Substitutions in a minibinder against molybdopterin converting factor subunit 1

The target is molybdopterin converting factor subunit 1 from unclassified Candidatus Bathyarchaeota.

Target sequence: MKVKVRYYASFRDVTGKQEEWLDVPEGTTVQGIREHVRGLYESIARREQVLVAVNGAFPALDRVIEEGDDVAFFPPVSGG

Starting binder sequence: HLSREELERLLDSLIGQGDLDALEKLKELAGDPNISEADRKLVGSALIKFFPRVDEARFQGKPADNAEEIMEKALKIMQEYASKVQ

Predicted starting complex, target first:
């Protein structure tokens, strides 16, 4: 399935993208999409914490992503 | 004590302000131990909507005077809020 993801703050800078479409397996969870993105970008993979919001909320990590969900990635707050 | 509709209007106004004063109000609402679980979720959603407006203005070359401070504080609040619900 295809899921649109958006990058904010420093993640927008390190990916060079506001958003992109990702092709992920059916049944992929919030944690699953987070790990998928960490696999795409080494600069994100090095972060211990990555905040993921879905449809304007912070869901449980085991929430299954559905087609049409608005997924947003925010960097951790730690300075540098 | 605000109704759901009154709270939603307040949150929309704060998102539109997009400044430190609005963010401090959002932080006060998010940290209020007496709000209902439903109202707490609305405030969390408002924080998620607040951040992109500041980030987009910064990206388009029209940042608020202290946009970097606003964004850093907003991320801190969002991270604390997410840890409580995740």
């Amino acid at each position: 399935m295809k899921v649109k993801v958006r990058y904010y703050a420093s993640f927008r800078d390190v990916t060079g993208k506001q958003e992109e479409w990702l092709d992920v397996p059916e049944g992929t969870t919030v944690q699953g999409i987070r790990e998928h993105v960490r696999g795409l970008y080494e600069s994100i993979a090095r972060r211990e914490q990555v905040l993921v919001a879905v449809n304007g909320a912070f869901p449980a990590l085991d929430r299954v992503i559905e087609e049409g969900d608005d997924v947003a990635f925010f960097p951790p707050v730690s300075g540098g | 004590h605000l109704s759901r509709e009154e709270l939603e209007r307040l949150l929309d106004s704060l998102i539109g302000q997009g400044d430190l004063d609005a963010l401090e109000k959002l932080k006060e609402l998010a940290g209020d131990p007496n709000i209902s679980e439903a109202d707490r979720k609305l405030v969390g959603s408002a924080l998620i909507k607040f951040f992109p407006r500041v980030d987009e203005a910064r990206f388009q070359g029209k940042p608020a005077d202290n946009a970097e401070e606003i964004m850093e504080k907003a991320l801190k609040i969002m991270q604390e809020y997410a840890s409580k619900v995740q």

All structures and binding effects here are model predictions, and experiments might show otherwise.

The first trial changes binder Ile48 to Tyr and Glu56 to Gln. In terms of predicted binding, this is a step backward from the starting design, which remains the lead. Originally, Ile48 rests against the target's Ala53, Gly56, Ala57 and Phe58, while Glu56 forms a salt bridge with target Arg12. The variant has no reliable docking arrangement, perhaps because of the ring's bulk, the missing charge or both.

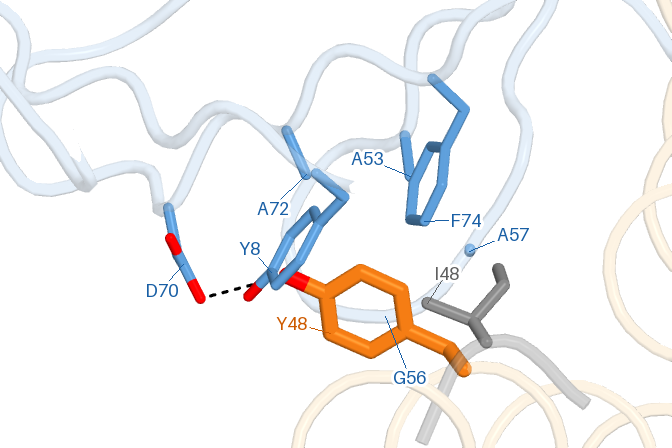
Ile48 to Tyr near target Ala53, Gly56, Ala57 and Phe74, with the old side chain gray, the new one orange and target residues blue. The close-ups each come from a single predicted structure, whose polar contacts are dashed; the description keeps to bonds found in a majority of the models.

Trial 2 changes Glu28 to Gln and Tyr81 to Phe. Predicted affinity improves, and this becomes the current lead. Binder residue 28 has no lasting target contact in either form. Phe81 lies against target Phe58 as the tyrosine did, suggesting that the hydroxyl is dispensable, and binder Val85 gains contact with target Pro59.

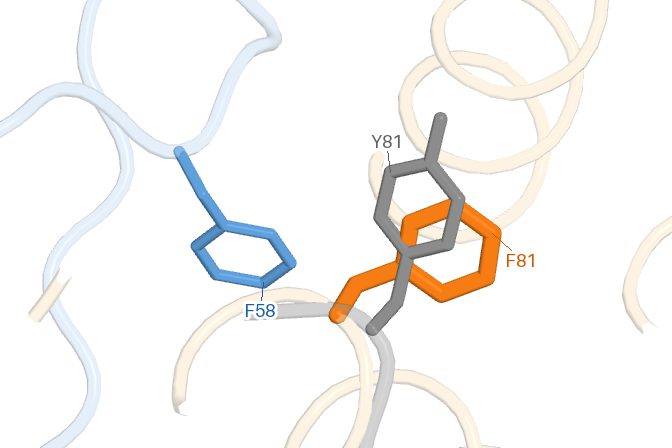
Tyr81 to Phe beside target Phe58.

Trial 3, Phe59 to Ile with Ala82 to Gly, is predicted to be unfavorable for binding and is set aside. Ile59 still meets target Arg12, but Gly82 only grazes target Leu51 and Phe58, where alanine sat against Phe58. Binder Met71 also loses target Ala9, and binder Gln79 its hydrogen bond to target Gln49. Glycine removes a methyl group and tends to loosen helices, which may account for the decline.

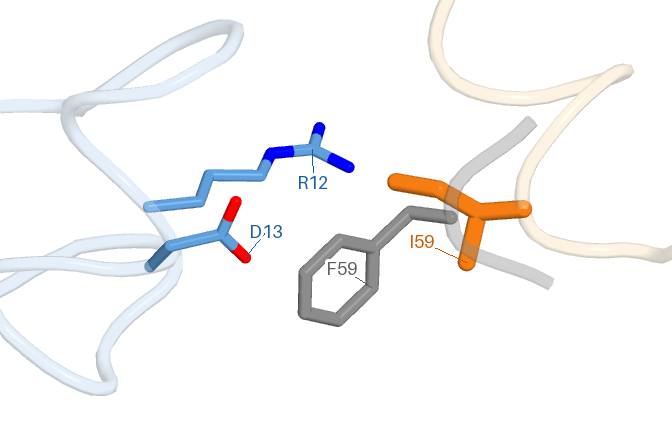
Phe59 to Ile near target Arg12 and Asp13.

Trial 4 combines Glu56 to Asp, Asp65 to Pro and Lys76 to Gln. In terms of modelled binding, it improves on the current lead, and all three are kept. Asp56 preserves the salt bridge to target Arg12 with a shorter side chain. Neighboring Asp55 gains contact with target Tyr8 and Arg12, including a backbone hydrogen bond to the arginine. Gln76 settles against target Val77, which lysine only brushed, while Pro65 sits in a loop without steady target contact. The fit seems closer on both binding helices, though no substitution can be credited alone.

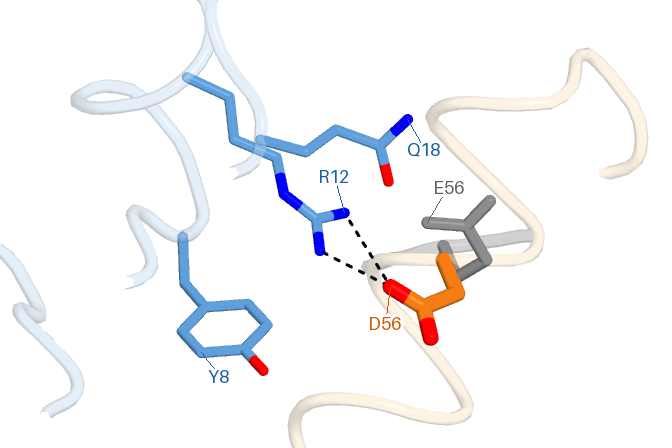
Glu56 to Asp near target Tyr8, Arg12 and Gln18.

Trial 5 changes Pro52 to Asn and Leu75 to Lys. Computed affinity declines, so the current lead stands. Asn52 still touches target Tyr8. Lys75 gives up leucine's contact with target Phe74, instead meeting Val77 and hydrogen bonding to the Pro76 backbone. Binder Glu72 gains a hydrogen bond to target Ser78, but binder Ile48 loses target Ala53 and binder Gln79 loses target Pro76. The new polar bonds apparently fail to repay the lost nonpolar contact.

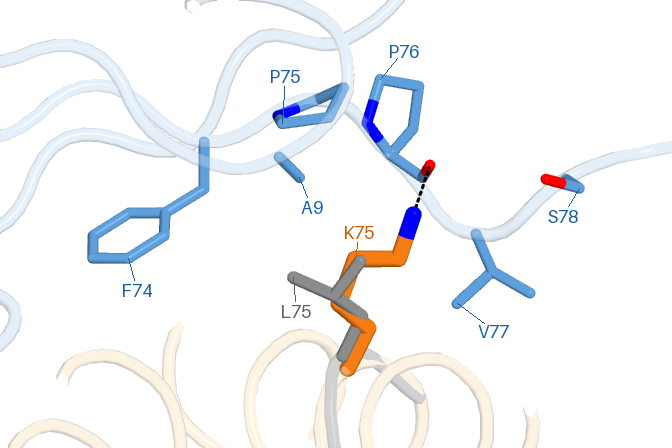
Leu75 to Lys near target Phe74, Pro75, Pro76 and Val77.

Trial 6, Pro52 to Ser with Val85 to Ile, is expected to be unfavorable for binding and is dropped. Ser52 keeps the contact with target Tyr8, and Ile85 keeps those with target Phe58 and Pro59, so the contacts do not explain the result. This trial and the previous one both make position 52 polar, hinting that the tyrosine ring prefers a nonpolar neighbor.

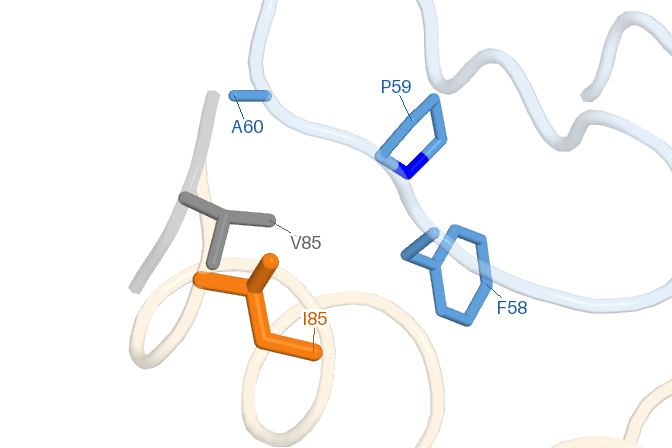
Val85 to Ile beside target Phe58, Pro59 and Ala60.

Trial 7 changes Ile48 to Phe and Ala82 to Val. In terms of predicted binding, it is a large step backward and is not kept. Phe48 trades target Ala57 for Ala72 and Phe74, and Val82 adds target Leu51. Meanwhile, binder Phe81 loses target Phe58 and binder Val85 loses target Pro59. The larger side chains may prop the end of the binder's last helix away from the target.

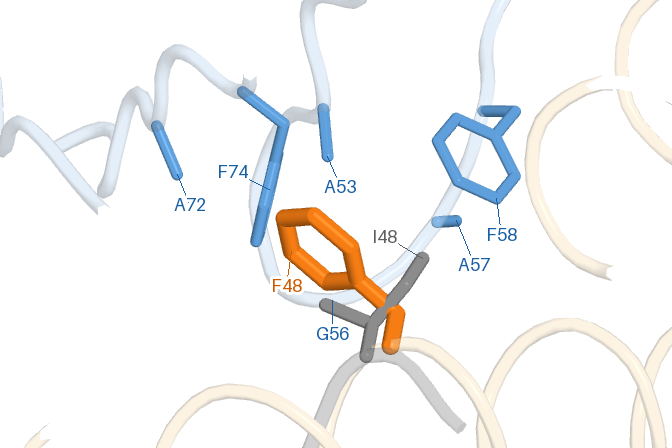
Ile48 to Phe among target Ala53, Gly56, Phe58, Ala72 and Phe74.

Trial 8 introduces Asp56 to Lys, Glu72 to Lys, Ala82 to Gly and Gln86 to Phe. Predicted affinity falls far below that of the current lead, which stays. The variant cannot be placed with confidence, but the old contacts suggest reasons. Lys56 puts a positive charge where aspartate paired with target Arg12, and Gly82 removes the methyl beside target Phe58. A phenylalanine side chain cannot make hydrogen bonds like those from Gln86 to the backbone of target Val52 and Pro59.

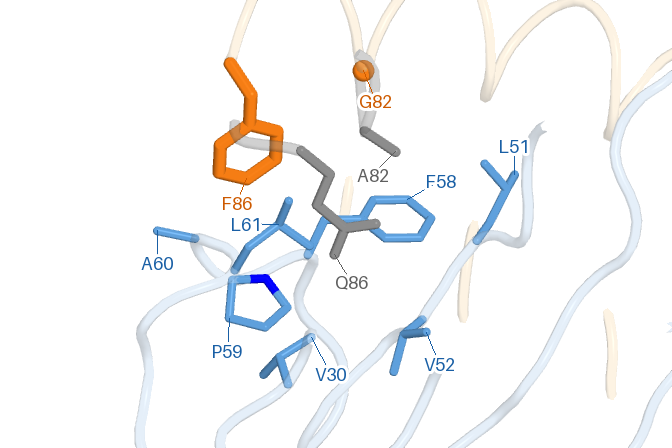
Gln86 to Phe and Ala82 to Gly, laid onto the earlier design's pose near target Val52, Phe58, Pro59 and Leu61.

Trial 9, Asp55 to Phe with Asp56 to Phe, is predicted to be strongly unfavorable for binding and is discarded. In the current lead, both aspartates form salt bridges with target Arg12, and Asp55 also hydrogen bonds to the target's Ala9 backbone. No dependable complex emerges with the two rings, plausibly because this polar site needs carboxylates.

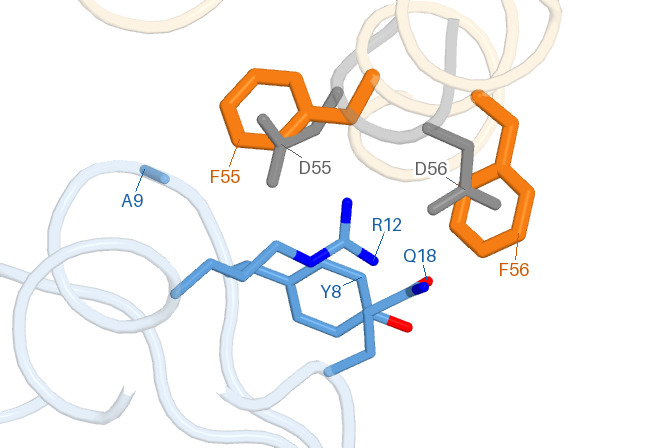
Asp55 to Phe and Asp56 to Phe, laid onto the earlier design's pose near target Tyr8, Ala9 and Arg12.

Trial 10 changes Phe59 to Ala and Glu72 to Arg. In terms of computed binding, it is an improvement and becomes the current lead. Ala59 keeps contact with target Arg12 but not Gln18, and Arg72 skims target Val77 as glutamate did. Binder Asp55 loses its backbone hydrogen bond to target Arg12, and binder Arg58 now lies near that like charge. These contacts do not explain the gain, although the ring at 59 appears unnecessary.

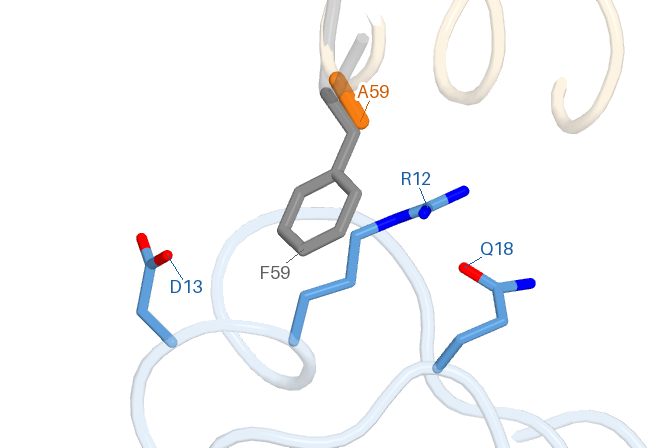
Phe59 to Ala near target Arg12, Asp13 and Gln18.

Trial 11 changes Lys25 to Arg and Ser36 to Thr. Predicted affinity is about the same, and the current lead is retained. Both substitutions are conservative, and neither position makes steady contact with the target before or after.

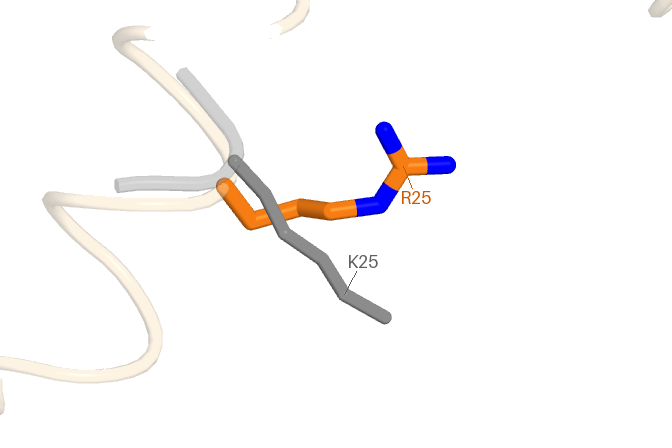
Lys25 to Arg, with no target residue close enough to be drawn.

Trial 12, Asp55 to Glu with Leu75 to Tyr, is modelled as highly unfavorable for binding and is not adopted. Its placement on the target is uncertain. Glutamate keeps the charge, but its extra length may spoil the way Asp55 reaches both the Ala9 backbone and Arg12 of the target. Tyrosine may also be too large for leucine's place against target Phe74 and Val77.

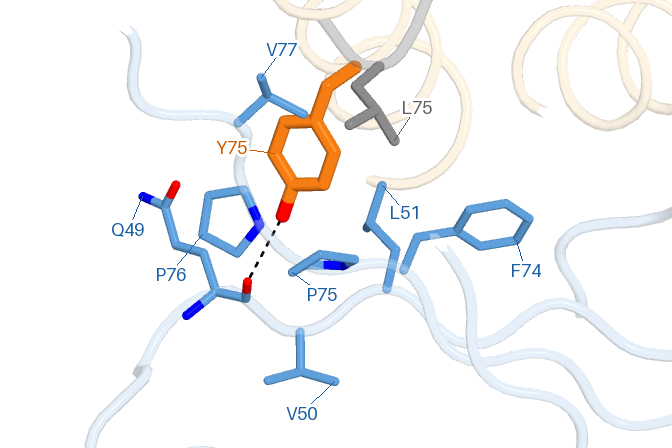
Leu75 to Tyr near target Leu51, Phe74, Pro75 and Val77.

Trial 13 combines Asp56 to Arg, Arg58 to Gly and Leu75 to Ala. In terms of predicted binding, it falls far behind the current lead and is dropped. No convincing bound arrangement is found. Gly58 removes one positive charge near target Arg12, but Arg56 introduces another in place of a salt bridge. Ala75 is probably too short to cover target Phe74 and Val77 as leucine does.

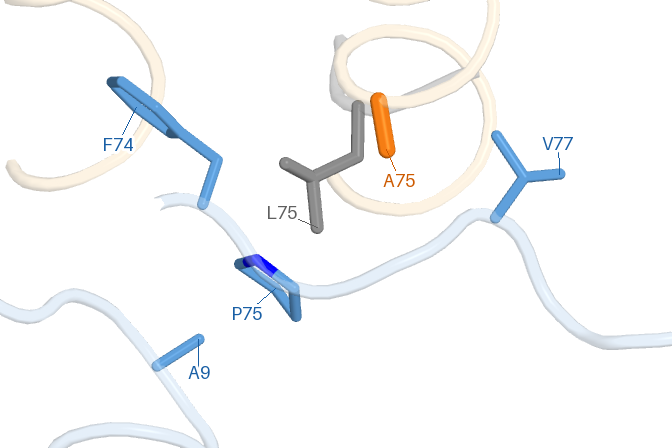
Leu75 to Ala near target Ala9, Phe74, Pro75 and Val77.

Trial 14 changes Phe51 to Arg and Arg72 to Gln. Expected affinity drops sharply, leaving the current lead in place. The variant has no trustworthy docked structure. Binder Arg72 is only marginally in contact with target Val77, whereas Phe51 nestles against target Tyr8, Ala9 and Phe74. Putting a charge into that nonpolar cluster is the likelier cause.

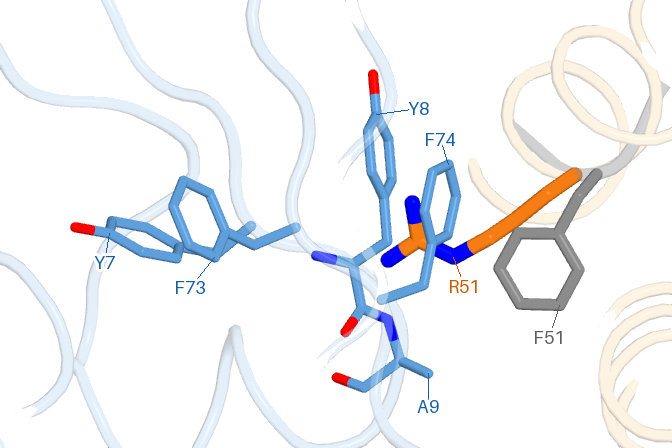
Phe51 to Arg, laid onto the earlier design's pose near target Tyr8, Ala9 and Phe74.

Trial 15, Val85 to Gln with Gln86 to Ile, is predicted to be unfavorable for binding and is set aside. Gln85 takes over the old role of Gln86, hydrogen bonding to the backbone of target Val52 and Pro59 and touching Leu61. Its own backbone also bonds to target Arg34, while Ile86 meets target Gln49. Valine's nonpolar contacts with target Phe58 and Pro59 are gone, suggesting that moving the glutamine one position earlier costs more than it returns.

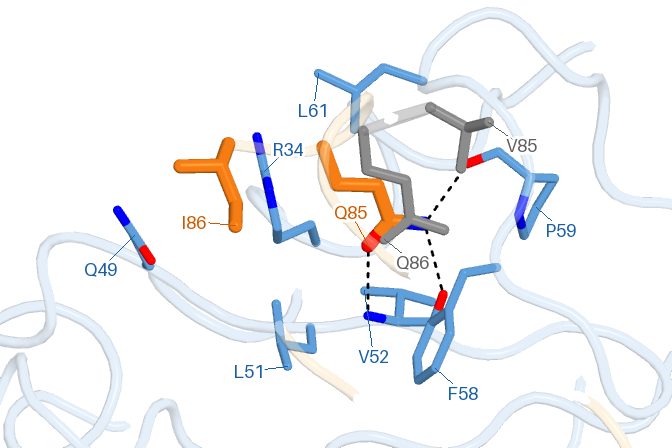
Val85 to Gln and Gln86 to Ile, with the old binder laid onto the new pose, near target Arg34, Gln49, Val52, Pro59 and Leu61.

Trial 16 introduces Ala59 to Asp, Pro65 to Asp, Arg72 to Glu and Ile77 to Ala. In terms of modelled binding, it is a large step backward and is not kept. Asp59 gains a salt bridge to target Arg12 and a hydrogen bond to Gln18, and binder Arg58 no longer lies close to that arginine. However, binder Asp55 loses its close fit against target Arg12, and binder Val85 loses target Phe58. Glu72 only grazes the target, and residues 65 and 77 have no steady contact with it, so some harm may arise within the binder's fold. A new salt bridge does not guarantee a better design.

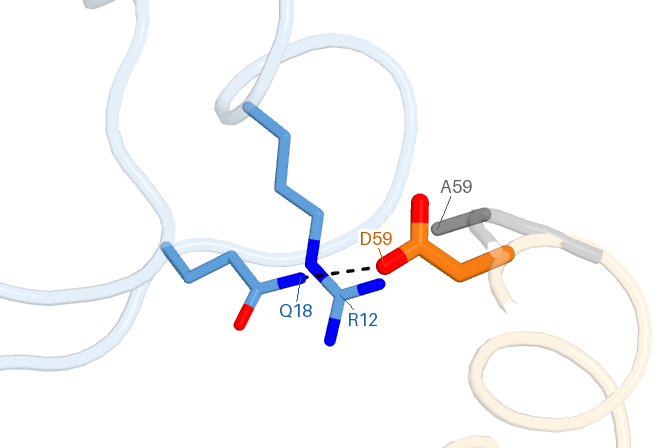
Ala59 to Asp beside target Arg12 and Gln18.

Trial 17 combines Phe51 to Lys, Asp55 to Glu and Val85 to Ile. Computed affinity declines steeply, and the current lead stays. The binding arrangement is again unresolved. Lys51 brings a charge to the ring's place beside target Tyr8, Ala9 and Phe74, and Glu55 lengthens a partner of target Arg12. Each echoes an earlier large loss, and Ile85 also appeared in a losing trial, so the blame cannot be assigned.

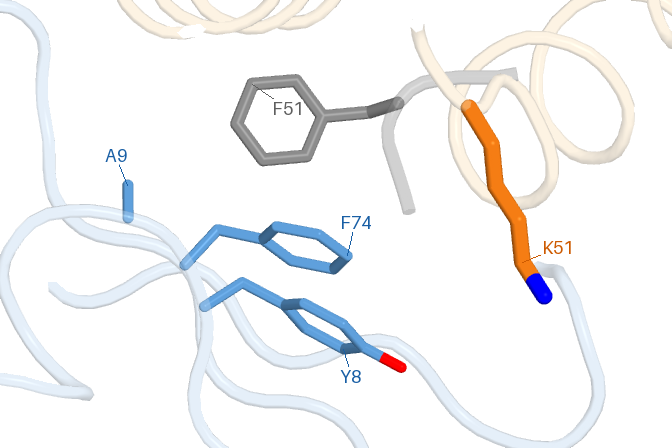
Phe51 to Lys, laid onto the earlier design's pose near target Tyr8, Ala9 and Phe74.

Trial 18 changes Leu47 to Met, Pro52 to Val, Gln60 to Ala and Phe81 to Asp. The set is predicted to be favorable for binding and becomes the current lead. Binder Val52 touches target Phe74 as well as Tyr8, consistent with a nonpolar preference there, and valine can supply the helical backbone hydrogen bond that proline cannot. Binder Ile48 shifts from target Ala53 and Gly56 to Phe74, binder Leu75 gains target Pro75, and binder Phe51 loses target Tyr8. Asp81 still meets target Phe58, so a ring seems unnecessary at 81. Met47 and Ala60 make no lasting target contact. Regrouping around target Phe74 may underlie the gain.

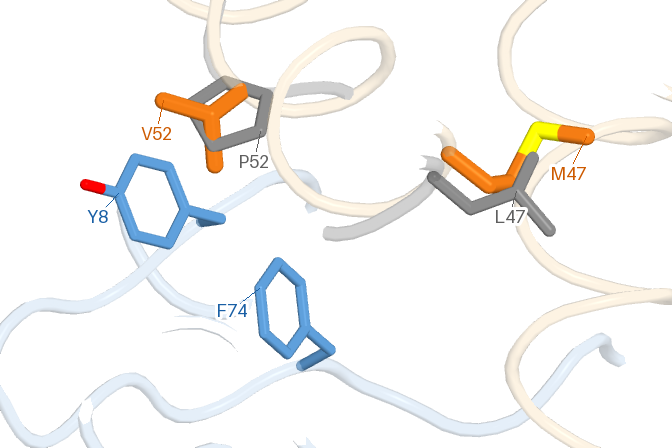
Pro52 to Val and Leu47 to Met, shown with target Tyr8 and Phe74.

Trial 19 introduces Asp56 to Glu, Pro65 to Asp, Gln76 to Lys and Asp81 to Tyr. In terms of predicted binding, it is a step backward and is not kept. All four restore starting residues. Glu56 now only brushes target Tyr8 and Arg12, without the salt bridge, and Lys76 has only slight contact with target Val77. Tyr81 still meets target Phe58, Asp65 remains out of steady contact, and binder Gln79 fits less closely against target Gln49. This supports the trial 4 substitutions as a group without separating them.

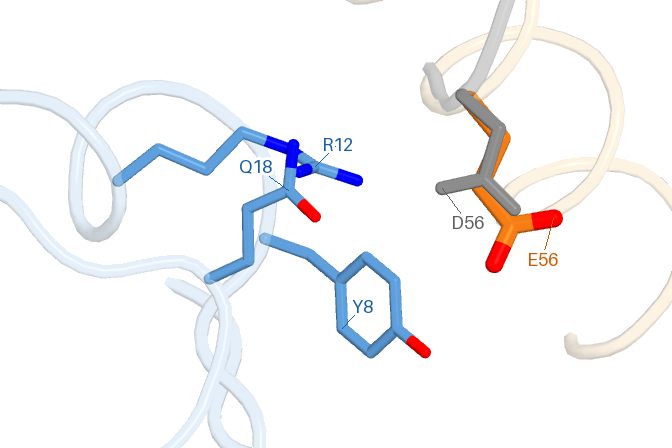
Asp56 to Glu near target Tyr8, Arg12 and Gln18.

The best design overall comes from trial 18, with a confidently modelled interface and far better predicted binding than the start. It carries Glu28 to Gln, Leu47 to Met, Pro52 to Val, Glu56 to Asp, Phe59 to Ala, Gln60 to Ala, Asp65 to Pro, Glu72 to Arg, Lys76 to Gln and Tyr81 to Asp.

Final binder sequence: HLSREELERLLDSLIGQGDLDALEKLKQLAGDPNISEADRKLVGSAMIKFFVRVDDARAAGKPAPNAEEIMRKALQIMQEDASKVQ

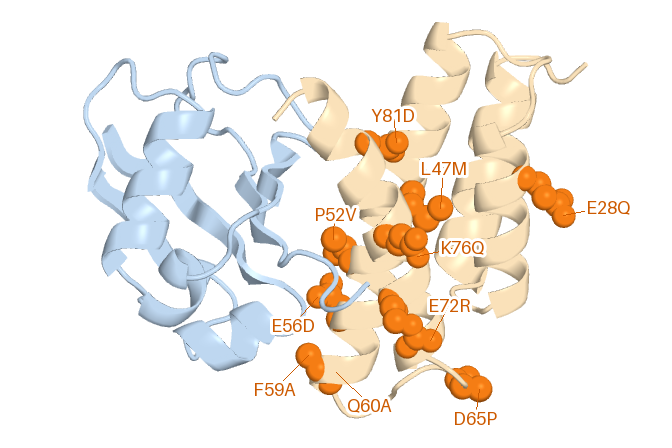
The whole final complex, with the target pale blue, the binder pale orange and side chains that differ from the start as orange spheres.

Against this target, the predictions favor a closely fitted nonpolar center. Binder Ile48, Phe51, Val52 and Met78 surround target Phe74, with Val52 also meeting target Tyr8 and Leu75 lying against target Pro75 and Val77. Binder Ile48, Met78, Ala82 and Val85 cover target Phe58, while position 81 accepts either a ring or aspartate.

Around that center, the predictions favor short acidic side chains at binder positions 55 and 56 for target Arg12, with alanine nearby at 59. They also favor Gln76 against target Val77 and Gln86 bonding to the backbone of target Val52 and Pro59. Binder Ser45 and Gln79, never varied, add hydrogen bonds to the target's Gly56 backbone and to its Gln49 and Val77 backbone, respectively.

The predictions disfavor rings at binder position 48, positive charges at 51 or 56, polar residues at 52, and replacements for Asp55, Leu75 or Ala82. Because every trial combines substitutions, these preferences are inferred from patterns, and the recurring ones deserve the most weight.